# A nanobody against a bacterial acyl-CoA thioester hydrolase

The target was an acyl-CoA thioester hydrolase from Gammaproteobacteria: MQNPIHQYDFRVYYEDTDAGGIVYYANYLKFLERARTEWLRSFGIEQHGLLEQNIGFVVKRVEMDYIAAAKFDDVLHVNTQIIELKRASMLFKQQIINSNNISLVSAQIRVACVDLKKMKPIAIPAFILGEISSVI

The starting binder was a nanobody (VHH): EVQLVESGGGLVQPGGSLRLSCTASGMIGDPHFIGWYRQAPGNQRELAATIDNDGTPYYADSVKGRFTISRDKNTVYLQMNSLKPEDTAVYYCHLVGYDEDDYVLNYWGQGTQVTVSS

Here is the predicted structure of the unmutated complex.
């Protein structure tokens, strides 16, 4: 049984592309981050409240394959799935596909829970961990 | 190996009280928190209350002021006062801990039914 997959959908706008109408490679990281943000929001967890408590999630490692290009006006689907859950970190498997079901990006992204004042790893708060654990 | 055994559910009139308990047995690893989720028919399972190793409680807004969670070693209690029909649900004990490699260990009880009706 695989962990649930969360889907975040959006359209590529002109600002996301270079002169050739192709999404600039670094912008895929932004799309993946938005998807992880909406994944967390789906549990009722909003990051602005966490920031008030000096709790943040920071990316520690990105592994990304660029399989095919996304273009201006494409509708993209970002799939987000946790594949590893640890005391102070999560490993996400994320995939971007287009409306023709063609894989464009495949990524594994490790995110650490940190105390933003000290920039030190801390355990994922109990209420967050409880919500994530309740669906996997 | 790990088993969570809930008790204390039952039928109660609105305004009444119940006390749930959950006892953990077996190898638990490094416990982080234990708590209660509830699921009414047709709804998703939702958090009611948790208590961590330091004794810090957390409560959902829907139960604040009416429920009190407490812990004694491997047993957690949920005192439920001023019960309302909307509290009717199966209440599940939930334990989260870590193994030797800091992977999250996640355990659920079988559930105990709470019914609030006249």
């Amino acid at each position: 049984m695989q962990n649930p997959i969360h889907q975040y959908d959006f359209r590529v706008y002109y600002e996301d592309t270079d002169a050739g109408g192709i999404v600039y490679y670094a912008n895929y990281l932004k799309f993946l981050e938005r998807a992880r943000t909406e994944w967390l929001r789906s549990f009722g967890i909003e990051q602005h409240g966490l920031l008030e408590q000096n709790i943040g999630f920071v990316v520690k490692r990105v592994e990304m394959d660029y399989i095919a290009a996304a273009k201006f006006d494409d509708v993209l689907h970002v799939n987000t799935q946790i594949i590893e859950l640890k005391r102070a970190s999560m490993l996400f498997k994320q995939q971007i596909i287009n409306s023709n079901n063609i894989s464009l990006v495949s990524a594994q992204i490790r995110v650490a829970c940190v105390d933003l004042k000290k920039m030190k790893p801390i355990a994922i708060p109990a209420f967050i961990l409880g919500e994530i654990s309740s669906v996997i | 190996e790990v088993q969570l055994v809930e008790s204390g559910g039952g039928l109660v009139q609105p305004g009444g009280s119940l006390r749930l308990s959950c006892t953990a047995s077996g190898m638990i690893g490094d416990p982080h928190f234990i708590g209660w989720y509830r699921q009414a028919p047709g709804n998703q399972r939702e958090l009611a209350a948790t208590i961590d190793n330091d004794g810090t409680p957390y409560y959902a807004d829907s139960v604040k002021g009416r429920f009190t969670i407490s812990r004694d070693k491997n047993t957690v209690y949920l005192q439920m006062n001023s019960l309302k029909p909307e509290d009717t649900a199966v209440y599940y004990c939930h334990l989260v801990g870590y193994d030797e490699d800091d992977y999250v260990l996640n355990y659920w009880g079988q559930g105990t039914q709470v019914t609030v009706s006249s």

The site had two parts: a target strand, E84 to K86, leading into the loop residue R87, and a helical stretch from A126 to S134. The binder's CDR3 made backbone hydrogen bonds along the strand and loop, while CDR1, CDR3 and framework side chains met the helix. Residues are numbered sequentially along each chain, not by an antibody scheme.

All structures and outcomes here were computed, not measured. Each candidate was built on the best design so far, called the working design, and compared with it.

## The CDRs across helix and strand

The first candidate combined F33I/Y58H/Y98I. In the binder, F33 of CDR1 had rested on target A126, L129 and G130, Y58 of CDR2 had made no lasting contact, and Y98 of CDR3 had lain against R87 and L129. Together the mutations increased predicted affinity, and all three were carried forward.

I33 kept A126 and L129, I98 kept R87, and H58 reached target F127. Binder L47, D52 and H94 gained helix contacts, although D30 lost its salt bridge to R87 and D101 its backbone hydrogen bond to K86. Removing two bulky rings may have let the helix settle differently, but no single mutation could be credited.

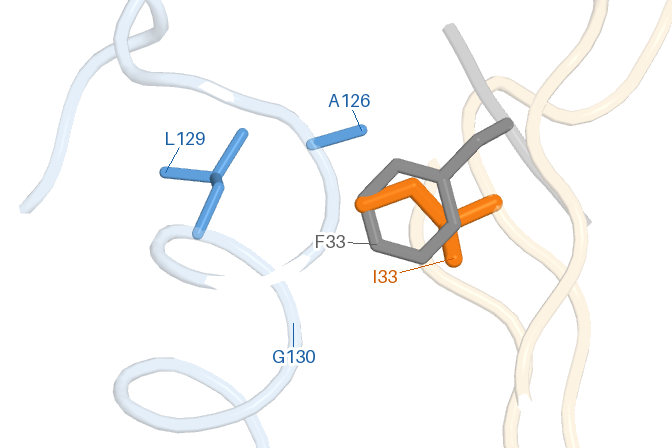
F33I beside target A126, L129 and G130, with the old side chain gray, the new one orange and target residues blue. In every panel, a dashed line is a polar contact in that particular model; the description keeps to bonds found in a majority of the models.

Next came D52S/V104A/N106G. Binder D52 had touched target A126, and N106 had leaned on S133 and hydrogen-bonded to its backbone. V104 had paired its backbone with L85 while contacting L85, K86 and L129. Modelled binding was stronger than for the working design, which this candidate replaced.

A104 kept the backbone pairing and the L85 and L129 contacts, whereas S52 and G106 only grazed the target. Binder Y37 gained a hydrogen bond to the E131 backbone, and D102 packed less against R87. Smaller side chains perhaps relieved crowding, though their separate effects were unresolved.

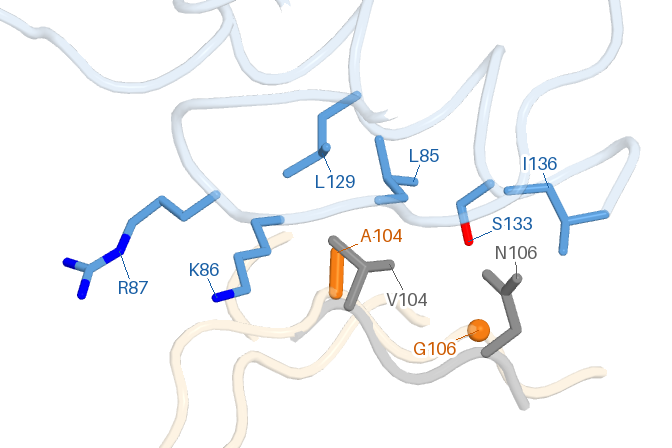
V104A and N106G with target L85, K86, R87, L129 and S133.

## CDR3 between the strand and the helix

V96Y replaced a CDR3 valine that had lightly brushed target L129, G130 and S133. With this mutation the binder was predicted to be a far looser partner, and V96 stayed. No reliable bound arrangement emerged, so new contacts could not be assigned. The space facing the helix was plausibly too small for an aromatic ring.

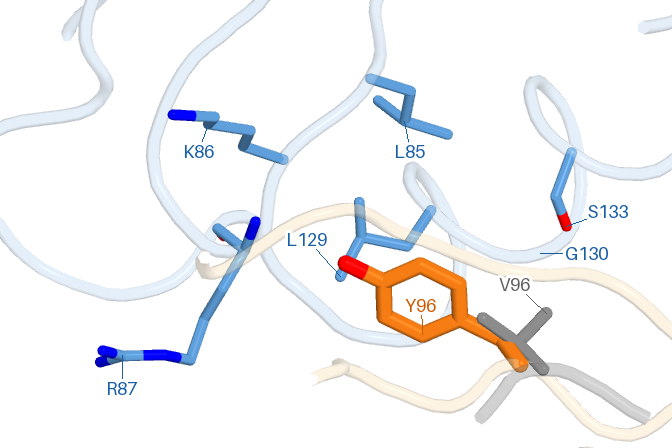
V96Y with target L85 to R87, L129, G130 and S133.

I98V removed one carbon from a binder side chain lying against target R87. The predicted outcome was a large loss of affinity, and the mutation was dropped. V98 still touched R87, while binder Y37 lost its hydrogen bond to the E131 backbone. These modest differences did not explain so large an effect.

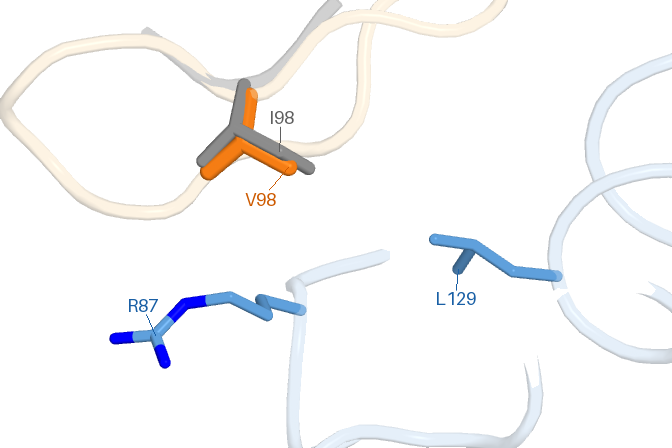
I98V near target R87 and L129.

Y103W enlarged the CDR3 ring that had covered target E84 and K86. With tryptophan included, the binder was expected to track the working design closely, so tyrosine remained. W103 covered the same two residues. Elsewhere, binder H32, D102 and A104 each gained a contact, while I33 and Y37 each lost one. Either flat ring could apparently lie across the aliphatic stems of the two charged side chains.

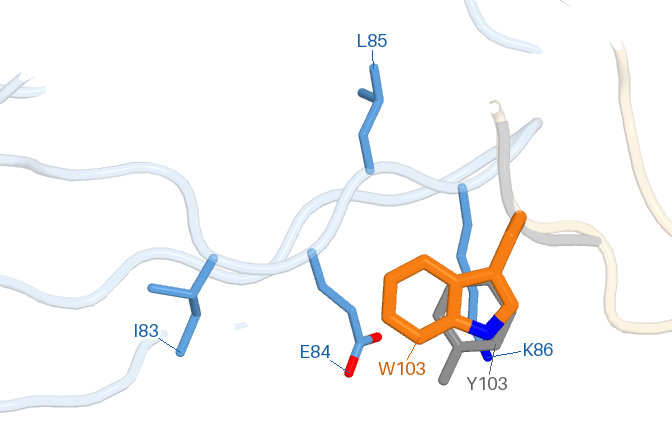
Y103W beside target I83, E84, L85 and K86.

A104I placed a branched side chain where the binder's alanine had met target L85 and L129. The change decreased computed affinity and was not kept. I104 preserved the backbone bond to L85 and added contact with K86, much as the original valine had, and D102 regained packing on R87. Despite these additions, extra bulk beside paired backbones probably made the fit less comfortable.

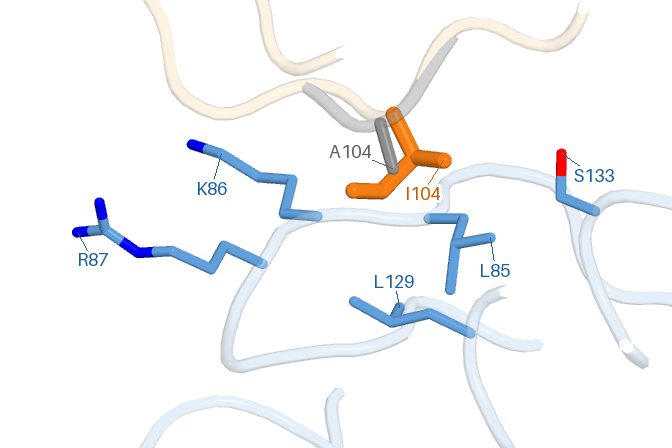
A104I among target L85, K86, R87, L129 and S133.

V96H/D102W/G106L enlarged three CDR3 residues. V96 and G106 had only skimmed the helix, but D102 had held target R87 through both a backbone hydrogen bond and a salt bridge. Predicted binding strength fell far below that of the working design, which was retained. The candidate yielded no trustworthy complex. Crowding at position 96 would fit the V96Y result, although the lost charge or the other bulky residues could also have contributed.

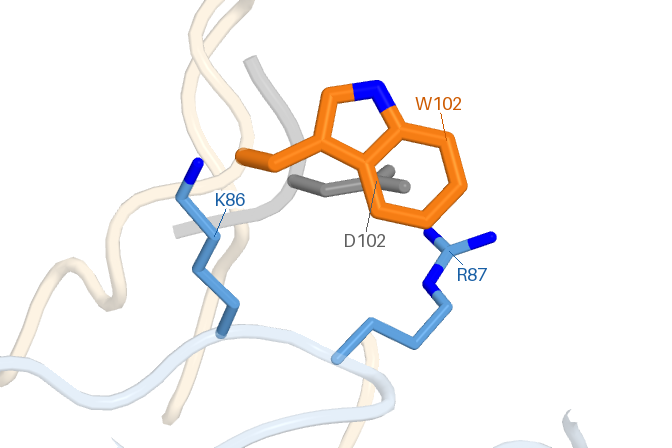
D102W beside target K86 and R87.

## Contacts with E84, R87 and F127

In I28T/H58Y/Y103F, binder I28 had lacked a steady partner, H58 had touched target F127, and Y103 had covered E84 and K86. The modelled binder was an essentially unchanged partner, and the mutations were not adopted. T28 remained free of steady contacts, and both new rings kept their predecessors' partners. This suggested that the hydroxyl at position 103 was dispensable in this setting.

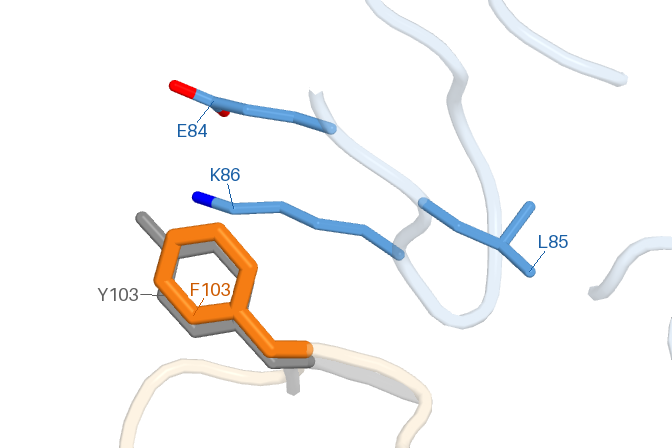
Y103F beside target E84, L85 and K86.

I33V/H58T/D102N altered binder I33, which had contacted target A126 and L129, along with H58 on F127 and D102 on R87. The prediction was no appreciable change in affinity, so the working design stood.

V33 lost L129 as binder V96 gained it, T58 still touched F127, and Y37 lost its bond to the E131 backbone. N102 kept the backbone pairing with R87 and exchanged the salt bridge for a hydrogen bond. A neutral polar group thus seemed adequate there, unless the three mutations offset one another.

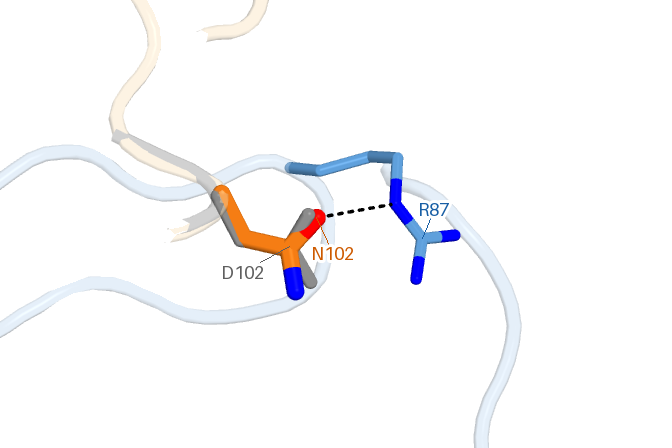
D102N beside target R87.

H32F/H58Y/L105P followed. Binder H32 had grazed target R87 and L129, H58 had rested on F127, and L105 had scarcely reached S133. With these mutations the binder was expected to underperform the working design by a wide margin, and they were discarded.

F32 gained packing on L129 and the other contacts persisted, leaving the loss unexplained. Proline removes a backbone NH and restricts conformation, so it may have strained CDR3 next to A104, but F32 could not be excluded as a cause.

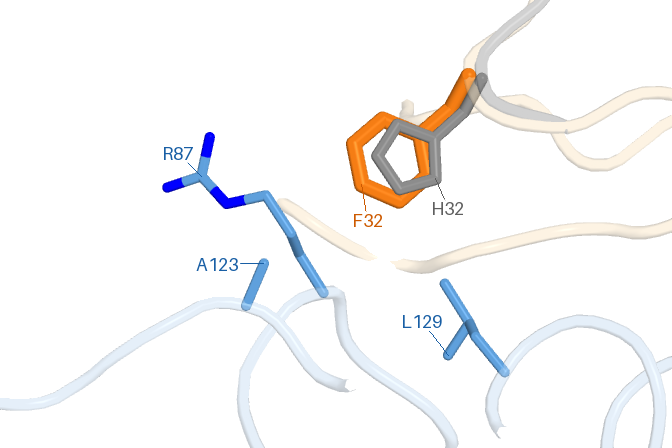
H32F with target R87, A123 and L129.

H58Y was then made alone, restoring the binder's original tyrosine where histidine had met target F127. It did not appreciably alter predicted affinity, and H58 stayed. Y58 also contacted F127, while Y37 lost its bond to the E131 backbone. This single mutation helped to interpret earlier combinations: the preceding loss probably arose from H32F, L105P or both, and the first gain may have owed little to Y58H.

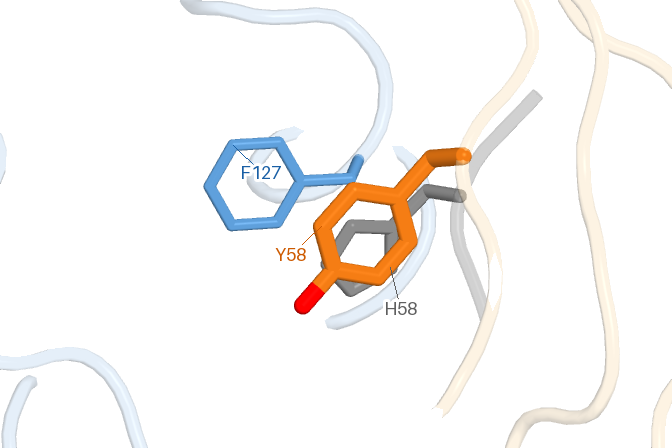
H58Y beside target F127.

## CDR3 from L85 to S134

A104G removed the binder methyl group that had touched target L85 and L129. Computed binding was weaker than for the working design, so alanine was kept.

G104 retained the backbone bond but lost both packing contacts, and the binder shifted. Its H94 left target S133 and S134, while framework Y37, Q44 and R45 found new contacts with S133, P4 and I136, respectively. Taken with A104I, this suggested a small recess that a methyl group filled without crowding.

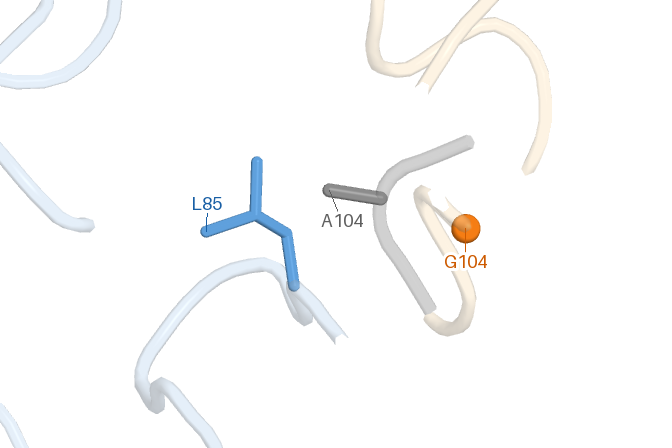
A104G beside target L85, with the old binder laid onto the new pose.

I98R introduced a positive charge where the binder's isoleucine had lain against target R87. The result was predicted to be a much looser partner and was set aside. No dependable binding geometry was found. Repulsion between the arginines was a plausible cause, although the earlier valine result implied that shape mattered here as well as charge.

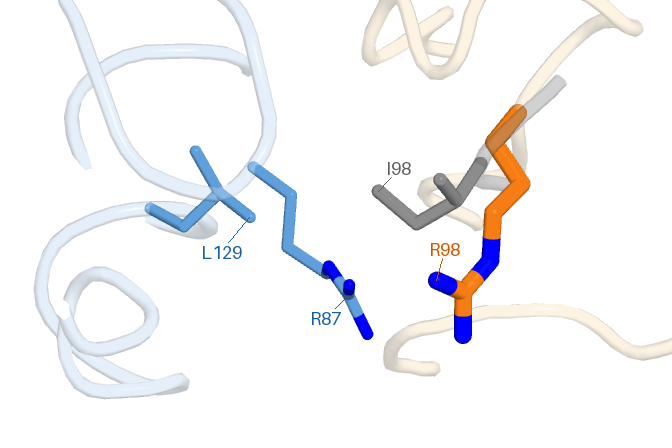
I98R near target R87 and L129.

In H94L/D101N/L105Q, binder H94 had pressed against target S133 and S134, whereas D101 and L105 had only brushed K86 and S133, respectively. The predicted outcome was a large loss of affinity, and none was retained.

L94 contacted G130 instead, N101 remained peripheral, Q105 had no steady partner, and binder V96 gained packing on L129. Histidine may have suited the two polar serines better than leucine did. However, both candidates that replaced L105 had fared badly, so that leucine might have been supporting the loop.

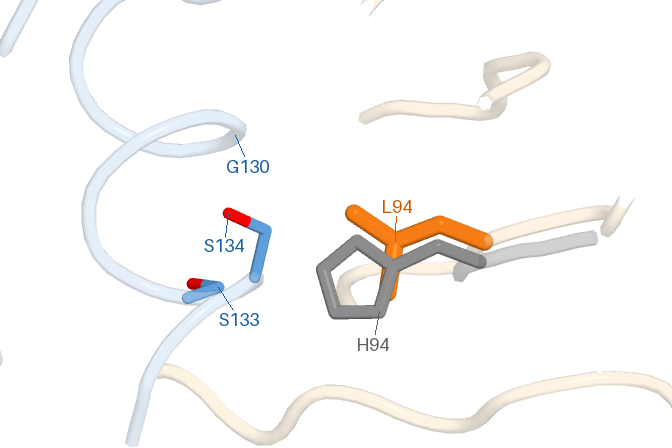
H94L with target G130, S133 and S134.

V96S put a small polar residue where the binder's valine had skimmed target L129, G130 and S133. With serine included, the binder was expected to fall far short of the working design, and valine again stayed. No convincing complex was obtained. Since both serine and tyrosine were disfavored, the position seemed to need a compact hydrophobic group, perhaps to support CDR3 itself. Sparse target contact had not made it free to vary.

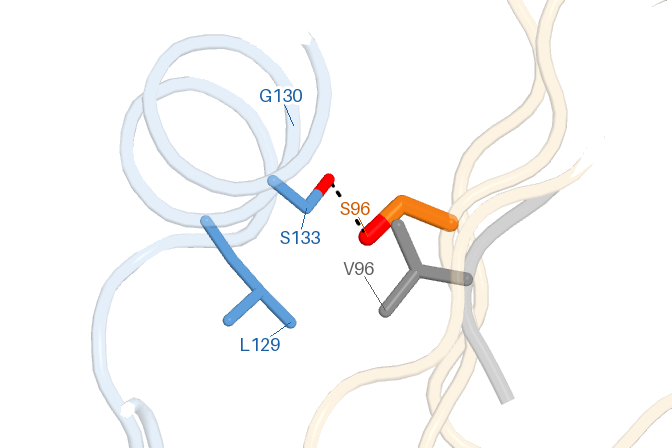
V96S with target L129, G130 and S133.

## The A126 end of the helix and the CDR3 tip

T50L exchanged a CDR2 threonine that had only just reached target F127. The change increased the binder's predicted affinity and entered the working design. L50 lay against both A126 and F127, and binder D102 regained packing on R87. The longer, nonpolar side chain probably filled a gap over this hydrophobic patch that threonine had left open.

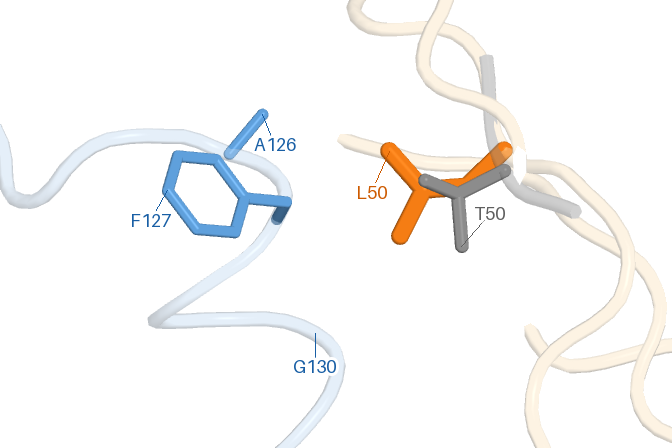
T50L with target A126, F127 and G130.

D101Q removed a negative charge from a CDR3 residue in glancing contact with target K86. Modelled binding was level with the working design, which kept D101. Glutamine made the same marginal contact, suggesting that the aspartate had gained little from the nearby lysine.

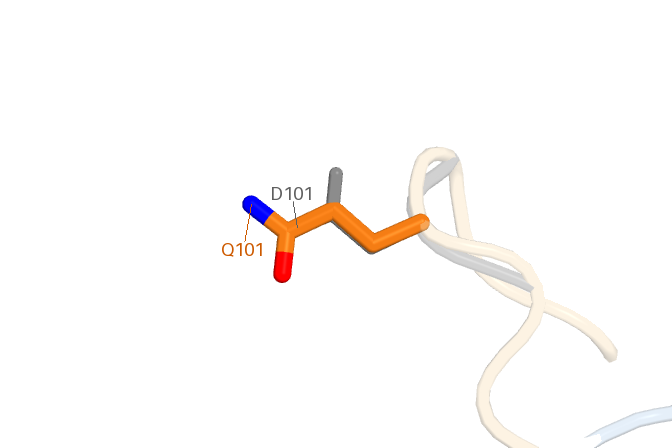
D101Q, with no target residue close enough to be drawn.

I33R placed a long, charged side chain where the binder's isoleucine had covered target A126 and L129. This was predicted to make a far looser partner, and I33 was retained.

R33 touched A126 and G130 but not L129. Binder Y37 gained a hydrogen bond to E131, but L50 lost A126 and Y103 lost a hydrogen bond to E84. Holding a charge against this nonpolar surface was probably costly and may have disturbed neighboring packing.

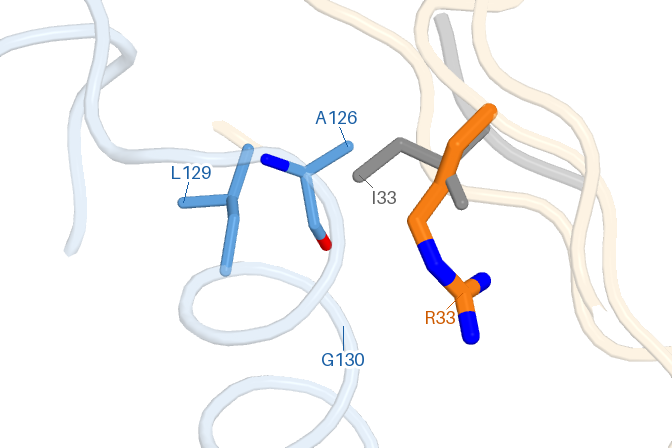
I33R with target A126, L129 and G130.

## The whole interface

The best design overall carried F33I/T50L/D52S/Y58H/Y98I/V104A/N106G. Its interface was modelled with confidence, and its predicted binding was far better than that of the starting nanobody.

Its sequence was: EVQLVESGGGLVQPGGSLRLSCTASGMIGDPHIIGWYRQAPGNQRELAALISNDGTPHYADSVKGRFTISRDKNTVYLQMNSLKPEDTAVYYCHLVGIDEDDYALGYWGQGTQVTVSS

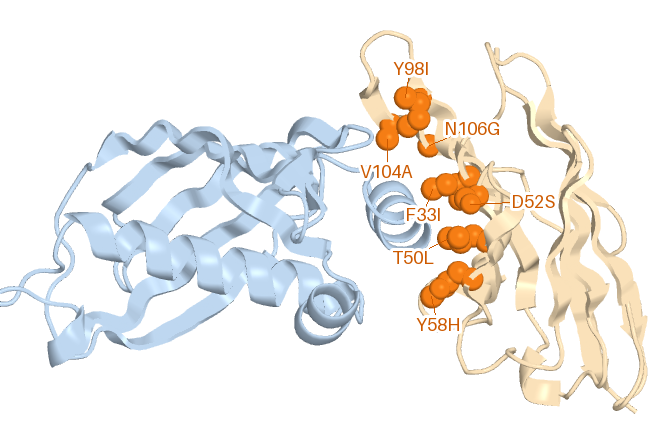
The final complex, with the target pale blue, the binder pale orange and side chains that differ from the start as orange spheres.

On the helix, the predictions favored aliphatic cover for target A126, F127 and L129, supplied by binder I33 and L50. Position 58 was permissive, reaching F127 as histidine, tyrosine or threonine. Farther along, binder Y37 hydrogen-bonded to the G130 and E131 backbone, L47 met E131, H94 met S133 and S134, and W108 met S134. Of these four, only H94 was varied, and never alone.

Along the strand and loop, the favored designs paired the backbones of binder positions 102 and 104 with target R87 and L85. The predictions preferred alanine at 104, valine at 96 and isoleucine at 98. They accepted tyrosine, tryptophan or phenylalanine at 103, glutamine at 101 and, within a combination, asparagine at 102.

They argued against arginine at 33 or 98, shortening I98, a bulky or polar residue at 96, and either enlarging or removing the methyl group at 104. Combined mutations also counselled caution in replacing H94 or L105. Overall, the predictions favored closely sized nonpolar side chains around an intact backbone pairing.